A nanobody against riboflavin synthase

The site on this actinomycete riboflavin synthase posed a mixed chemical problem. Aliphatic side chains lay among arginines and an aspartate, next to glycines that offered little but backbone. A binder covering such a surface must displace water from polar and nonpolar groups alike, and make up for the hydrogen bonds lost on the way.

The target sequence was: MQGHIDGTATLLTVTPGGAWRVLRFSLPPEAAPLVTDKGSIAVDGVSLTVSAISPAEAPEQWFEVSLIPETLAATTLGGRAIGDRVNIETDILARHVERMLALRGVAEARA

The starting nanobody was: QVQLVESGGGLVQPGRSLRLSCAASGYTVSGLAEAWYRQAPGKQRELVASINNRGSTRYADSVKGRFTISRDNGKNTVYLQMNSLKPEDTAVYYCNVQVLDYWGQGTQVTVSS

Here is the predicted structure of the unmutated complex.
């Protein structure tokens, strides 16, 4: 299921290196609470592990993934250029927790 | 084995045009993001233009309106059309596969009267 809660991200930087590439993406505000270091995120349908995430107080939120060139060449991520927008999907468990917290917040406000 | 071979560089007068070619082998240009970078002596390499696997293009502000990146999938080749060349465009031009960090050897472009 697609929704604006998942949002879009921008490929900000690629840090080339020896054995891997580090891709940094922006995090839209609606997705930022749903993404954590070592957690899961899908980028244009490719399921990835977050290797780094911006501090919570950072004015511009971002996350990074680390990929070997073989994985990049085998997925659509190899076809993205710096500045491209991508679709992101957050982990379903994180979305369930967000829903549960939102419902708790409504109940507390009625009191 | 991935190879990128640039060609089409040379010495030209200001205001003239050049077309650079980047012939690729070992991968299919339509599936990846290709870019042109340039490096003048003593300066850092800078992005000039990129084209992603969907054909969307981006340009450095200094070349917008003068340079055009394109791709011919049948020839597995990426091009940079450079119009209205200025002395400031003098550099070695490199083609590259952006996310995979594959680079060509470069071709010299010199714009001088």
């Amino acid at each position: 299921m697609q929704g604006h809660i998942d949002g879009t991200a921008t490929l900000l930087t690629v840090t080339p290196g020896g054995a891997w590439r580090v891709l940094r993406f922006s995090l839209p505000p609606e997705a930022a609470p749903l993404v954590t270091d070592k957690g899961s995120i899908a980028v244009d349908g490719v399921s990835l592990t977050v290797s780094a995430i911006s501090p919570a107080e950072a004015p511009e939120q971002w996350f990074e993934v680390s990929l070997i060139p073989e994985t990049l060449a085998a997925t659509t991520l190899g076809g993205r250029a710096i500045g491209d927008r991508v679709n992101i999907e957050t982990d379903i468990l994180a979305r369930h927790v967000e829903r549960m917290l939102a419902l708790r917040g409504v109940a507390e406000a009625r009191a | 084995q991935v190879q990128l071979v640039e060609s089409g560089g040379g010495l030209v007068q200001p205001g003239r045009s050049l077309r650079l070619s980047c012939a690729a082998s070992g991968y299919t240009v339509s599936g990846l993001a290709e870019a042109w970078y340039r490096q003048a002596p003593g300066k850092q390499r800078e992005l000039v233009a990129s084209i992603n696997n969907r054909g969307s293009t981006r340009y450095a502000d200094s070349v917008k309106g003068r340079f055009t990146i394109s791709r011919d999938n049948g020839k597995n080749t990426v091009y940079l059309q450079m119009n209205s060349l200025k002395p400031e465009d003098t550099a070695v031009y490199y083609c590259n596969v952006q996310v995979l960090d594959y680079w060509g050897q470069g071709t010299q472009v010199t714009v001088s009267s």

All structures and outcomes described here were computed, so they are plausible predictions that no experiment has checked. Residues are numbered sequentially along each chain, not by an antibody scheme. Each mutant was built from and compared with the best nanobody so far, called the parent.

Modeling suggested that, upon D101G in CDR3, the binder retained its affinity. Asp101 had rested against the target's Pro16 and Arg21, whereas glycine only grazed Arg21. The aspartate therefore seemed to contribute little overall, despite lying beside a positive charge. As with any tie, the parent was kept.

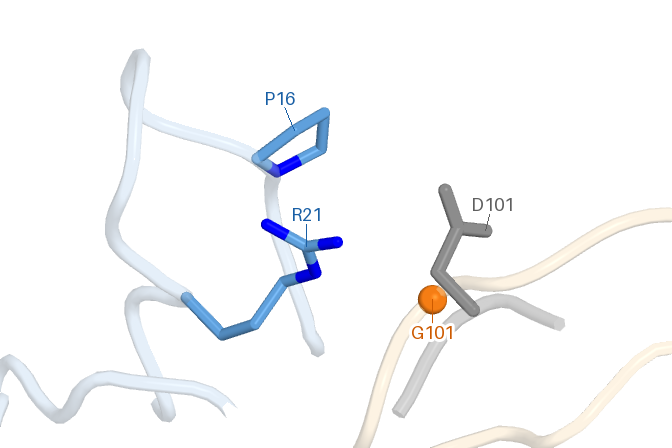
D101G beside target Pro16 and Arg21, with the old side chain in gray, the new one in orange and target residues in blue. Dashes in these pictures mark polar contacts in a single prediction; the text counts only contacts that most of the models share.

A33Y, in CDR1, was predicted to fall far below the parent. Ala33 had made a backbone-to-backbone hydrogen bond with target Gly78 and nestled against Gly79, Arg80 and Ala81. With tyrosine, no reliable binding arrangement emerged. Where two backbones approach so closely, there was probably no room for an aromatic ring.

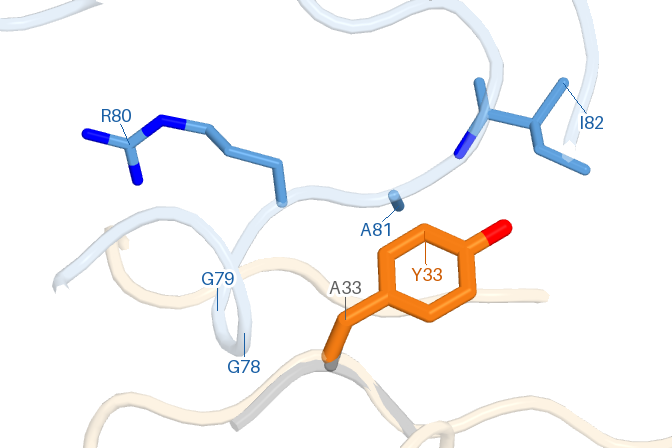
A33Y laid onto the parent's pose, with target Gly78 through Ile82.

For L32F, also in CDR1, the predicted change in binding was negligible. Leucine had touched target Gly78, and phenylalanine reached Ala73 as well. However, the binder's Ala33 lost its hydrogen bond to Gly78 and its contact with Gly79, while its Leu100 left target Pro69. The gain and the losses may have cancelled, and leucine stayed.

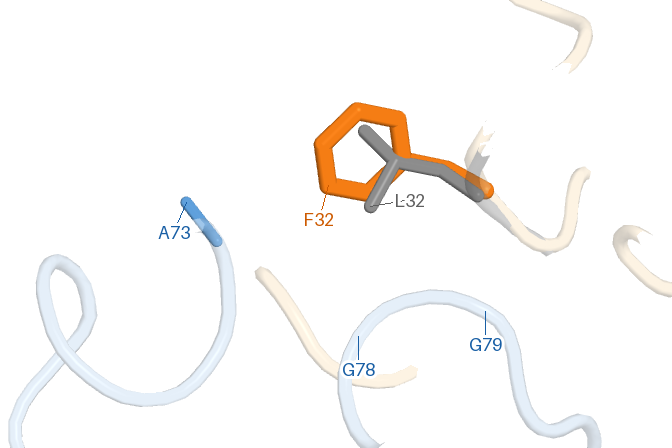
L32F with target Ala73, Gly78 and Gly79.

With A33D, the modeled binder lost much of its affinity. Alanine's close fit along target Gly78 to Ala81 gave way to a complex that could not be placed with confidence. Aspartate is much smaller than tyrosine, but it may still have crowded this spot, and stripping water from its charge would add a further cost.

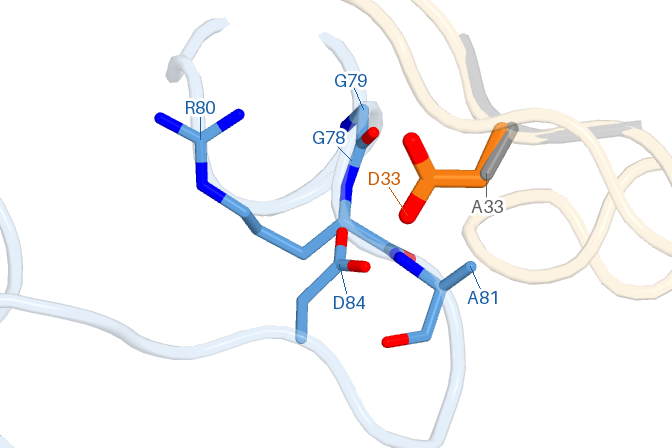
A33D laid onto the parent's pose, with target Gly78 through Ala81 and Asp84.

The prediction placed N52S, in CDR2, below the parent. Asn52 had leaned on target Asp84 and formed a hydrogen bond with it, whereas the mutant's binding geometry was uncertain. Serine can also donate a hydrogen bond, but it was perhaps too short to reach that carboxylate.

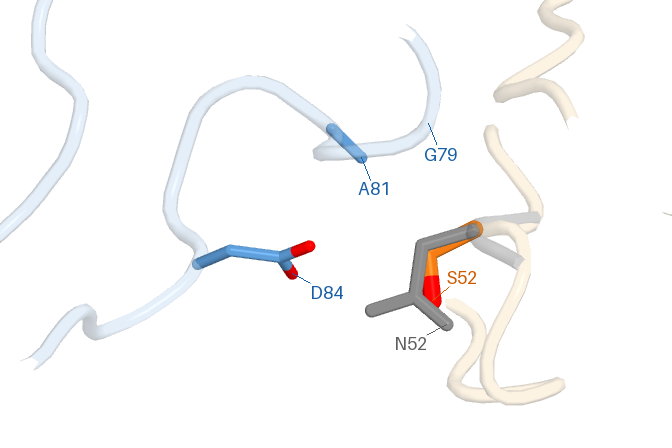
N52S with target Gly79, Ala81 and Asp84.

The computed effect of S50D, in CDR2, was a decrease in binding. Serine had only brushed target Ala81, and aspartate did no more than brush Ala81 and Ile82. The binder's Arg58 gained a hydrogen bond to the backbone of Ile82, while its Gln98 stopped packing against that residue. These small shifts did not clearly explain the loss.

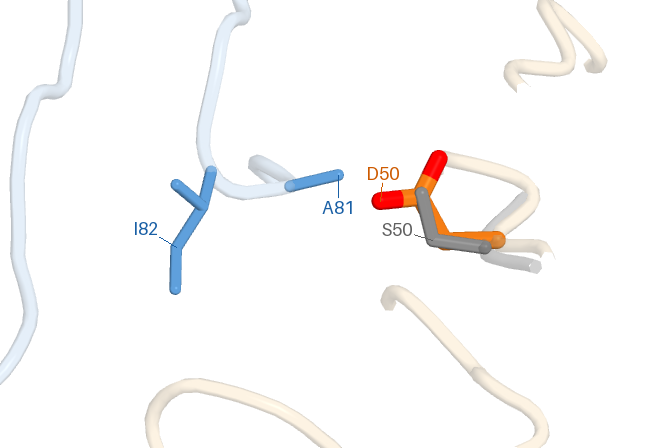
S50D with target Ala81 and Ile82.

Modeling suggested that, upon V99L in CDR3, the binder gained affinity. Valine had contacted target Leu23 and Leu72, while leucine reached Leu11, Val14, Leu72, Gly78 and Arg80. One extra carbon apparently let the side chain fill this largely hydrophobic pocket more fully, although the binder's Gln98 lost contact with target Ala81. This mutant became the parent.

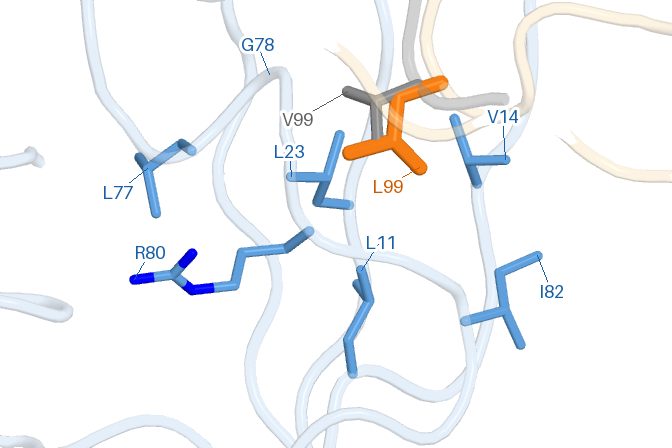
V99L among target residues including Leu11, Val14, Leu23, Gly78 and Arg80.

L99E ranked far below the new parent in predicted binding. Leucine had been enclosed by target Leu11, Val14, Leu72 and their neighbors, and no dependable pose was found for glutamate. A carboxylate among these hydrocarbons would probably give up its water for little in return, even with target Arg80 nearby.

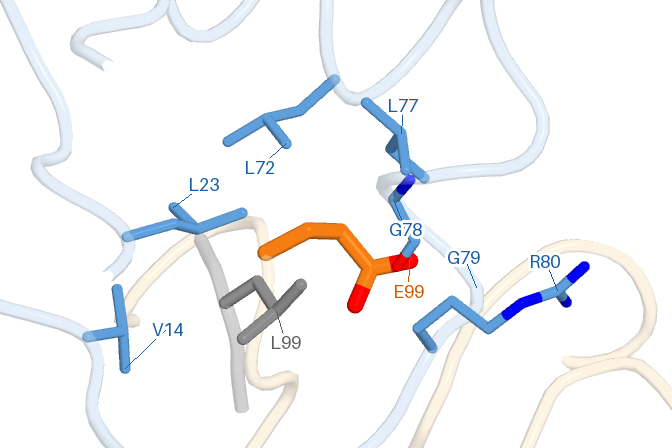
L99E laid onto the parent's pose, with target residues including Val14, Leu23, Leu72 and Arg80.

For G31S in CDR1 together with N53S and R54E in CDR2, the predicted change was an increase in binding. Ser31, like the glycine before it, hardly met the target. Ser53 preserved the asparagine's backbone hydrogen bond and packing with target Gly79, as well as its hydrogen bond to Arg80, and added another to the Gly79 backbone. The binder's Arg54 had held a positive charge close to target Arg80, whereas Glu54 lay against that arginine in a salt bridge. The binder's Arg58 also settled against target Asp84.

Turning repulsion into attraction was a plausible source of the gain, as was the extra hydrogen bond, but the substitutions came together and none could be credited alone. All three were carried forward.

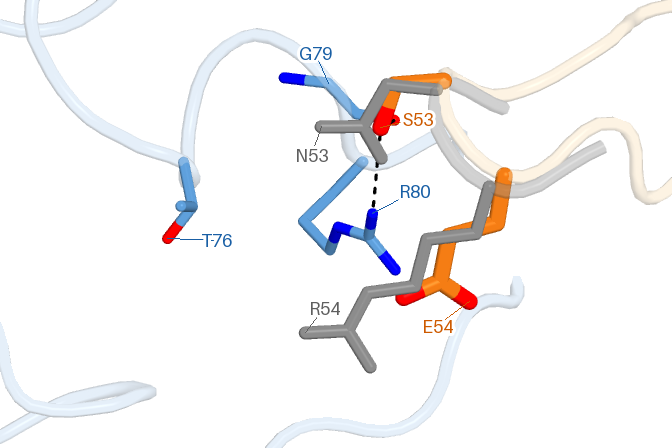
N53S and R54E with target Thr76, Gly79 and Arg80.

With L100F, in CDR3, the modeled affinity held roughly steady. Phenylalanine kept leucine's contacts with target Pro69 and Leu72 and added Ala73 and Gly78. Yet the hydrogen bond from this position's backbone to target Arg21 disappeared, as did the one between binder Ala33 and target Gly78. As at position 32, a ring seemed to buy packing at the price of hydrogen bonding, and it was not adopted.

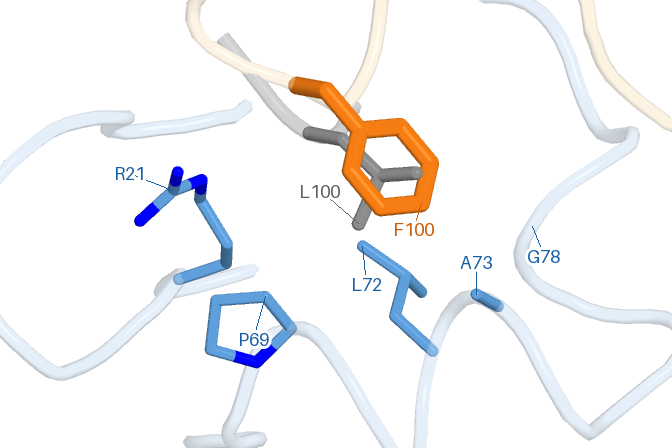
L100F with target Arg21, Pro69, Leu72, Ala73 and Gly78.

The reversion L99V was computed to bind less well than the parent. Valine touched target Val14, Leu72 and Gly78 but lacked leucine's contacts with Leu11 and Arg80. The binder's Gln98 regained target Ala81, and its Leu100 lost target Pro69. Leucine's advantage thus held in a second background, supporting the idea that reach mattered here.

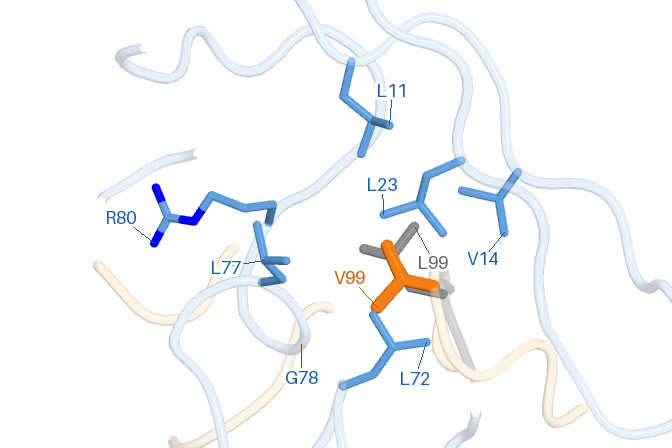
L99V among target residues including Leu11, Val14, Leu72 and Arg80.

The combination of A33L, L99W and D101R brought a large predicted decrease in binding. In the parent, Ala33 had hugged the target backbone at Gly78, Leu99 had occupied the pocket, and Asp101 had touched target Pro16. The mutant yielded no trustworthy complex. Crowding at position 33 would fit the earlier results, and tryptophan may have overfilled the pocket, but the individual effects could not be separated.

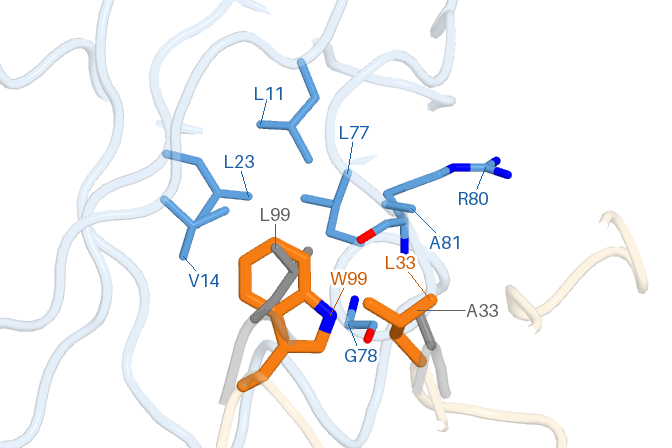
L99W and A33L with target residues including Leu11, Val14, Leu23, Gly78 and Ala81.

Modeling suggested that, upon L99H, the binder lost a great deal of affinity. Histidine exchanged leucine's packing against target Leu11, Val14 and Arg80 for Leu23 and Gly78, keeping Leu72. It formed hydrogen bonds to the backbone of target Leu77 and Arg80, and its own backbone bonded to Arg21. Elsewhere, binder Arg58 lost its packing against target Asp84. The new hydrogen bonds presumably could not repay the cost of burying a polar ring in place of a hydrocarbon.

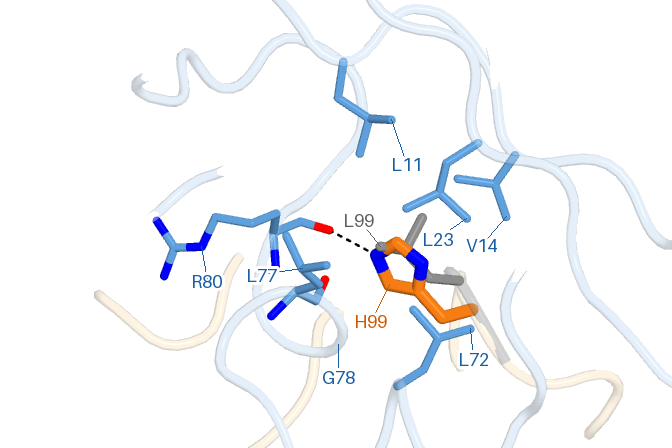
L99H among target residues including Leu23, Leu72, Leu77, Gly78 and Arg80.

The prediction placed D101Q above the parent. Asp101 had by then packed only against target Pro16, while glutamine lay across Val14, Pro16 and Arg21. Since glycine had earlier matched aspartate, simply removing the charge seemed insufficient, and the benefit more likely came from the longer side chain covering more surface. Gln101 was carried forward.

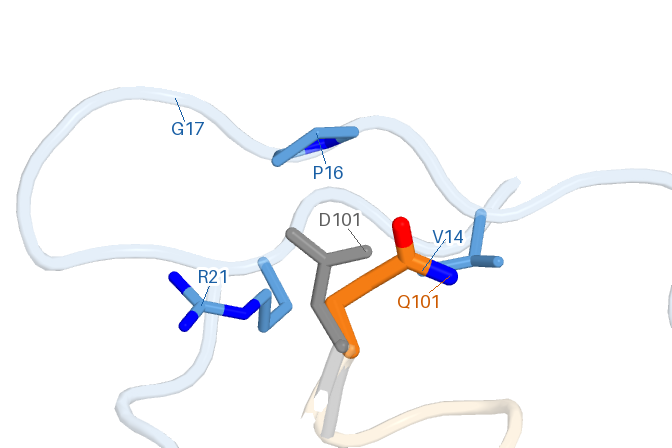
D101Q with target Val14, Pro16, Gly17 and Arg21.

For E54D, the computed change in binding was essentially none. The shorter aspartate lost glutamate's packing against target Arg80 but maintained the salt bridge. This suggested that the length of the acid mattered little as long as the charges could pair. The parent kept Glu54.

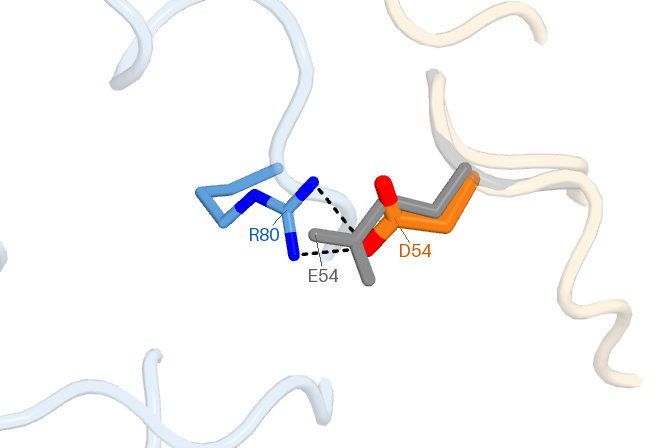
E54D with target Arg80.

Upon S53T, the binder was predicted to retain its affinity. Threonine reproduced serine's packing and hydrogen bonds with target Gly79 but dropped the hydrogen bond to Arg80. That bond appeared dispensable, at least with threonine present. Serine remained in the parent.

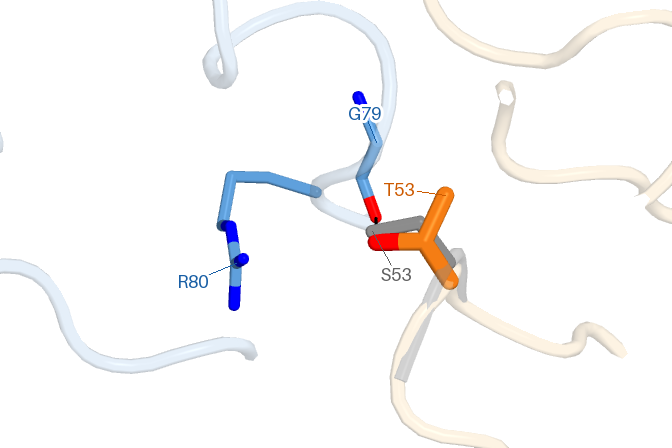
S53T with target Gly79 and Arg80.

A33D, tried again in the current background, fell far below the parent in predicted binding. Alanine had still been bonded to the backbone of target Gly78 and fitted against Gly79 and Ala81, and aspartate again left the pose unresolved. Improvements elsewhere had apparently made this tight position no more forgiving.

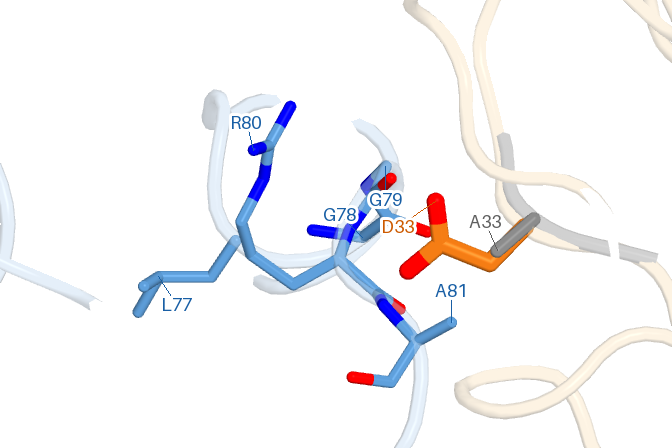
A33D laid onto the parent's pose, with target Leu77 through Ala81.

L99E was also repeated, and its computed effect was a large decrease in binding. Leucine had sat against target Leu11, Val14, Leu23 and Arg80 in this parent, and the glutamate mutant could not be positioned reliably. Together with the histidine result, this pointed to a pocket poorly suited to polar groups.

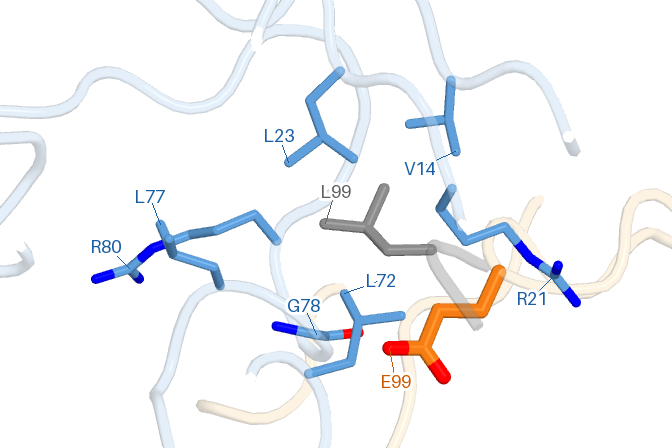
L99E among target residues including Val14, Arg21, Leu23, Leu72 and Arg80.

Modeling suggested that S31D left the binder's affinity about where it was. Serine had skimmed target Gly79, and aspartate only skimmed Gly78 and Gly79. A charge on this fringe could probably stay in water, unlike one at position 33. The substitution was not kept.

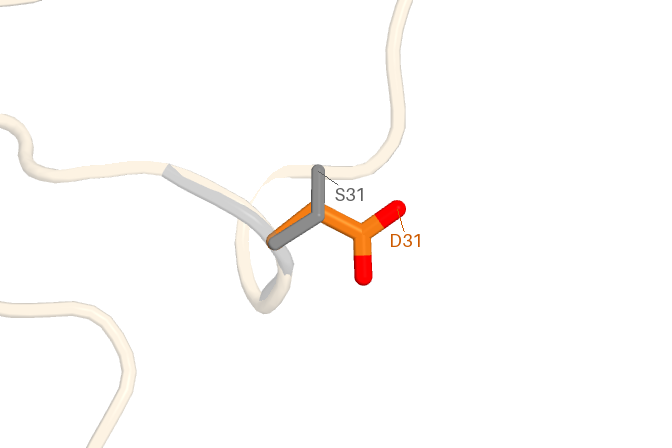
S31D, with no target residue close enough to be drawn.

The best design overall carried G31S, N53S, R54E, V99L and D101Q. It was predicted to bind far better than the starting nanobody, with a confidently modeled interface.

Its sequence was: QVQLVESGGGLVQPGRSLRLSCAASGYTVSSLAEAWYRQAPGKQRELVASINSEGSTRYADSVKGRFTISRDNGKNTVYLQMNSLKPEDTAVYYCNVQLLQYWGQGTQVTVSS

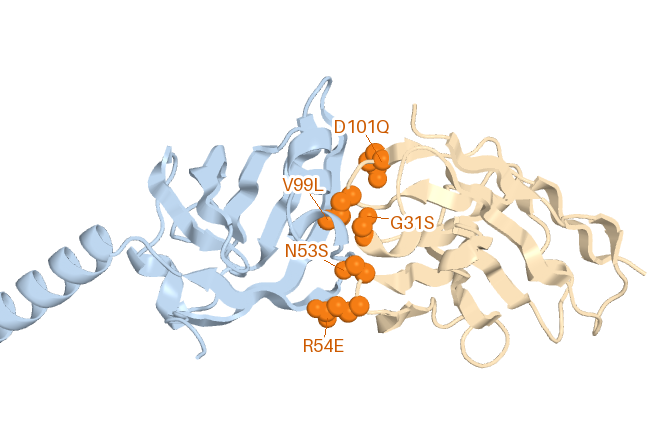
The whole final complex, with the target in pale blue, the binder in pale orange and side chains that differ from the start as orange spheres.

Against this target, the predictions favored a CDR3 with a medium-sized aliphatic side chain at position 99, where leucine met target Leu11, Val14 and Leu23 and outperformed valine. Beside it, the binder's Gln98 bonded to the backbone of target Ile82, and its Leu100 covered target Pro69 and Leu72. At position 101, a long, neutral glutamine spanning target Val14, Pro16 and Arg21 was preferred.

In CDR1, the predictions favored a small alanine at position 33, with its backbone bonded to target Gly78. In CDR2, the favored designs offered matched polar partners: Asn52 and Arg58 for target Asp84, serine or threonine at position 53 for the backbone of target Gly79, and either acid at position 54 for target Arg80. The predictions argued against bulk or negative charge at 33, polar residues at 99, serine at 52 and aspartate at 50. They also gave no reward for phenylalanine at 32 or 100, where extra packing came with the loss of backbone hydrogen bonds.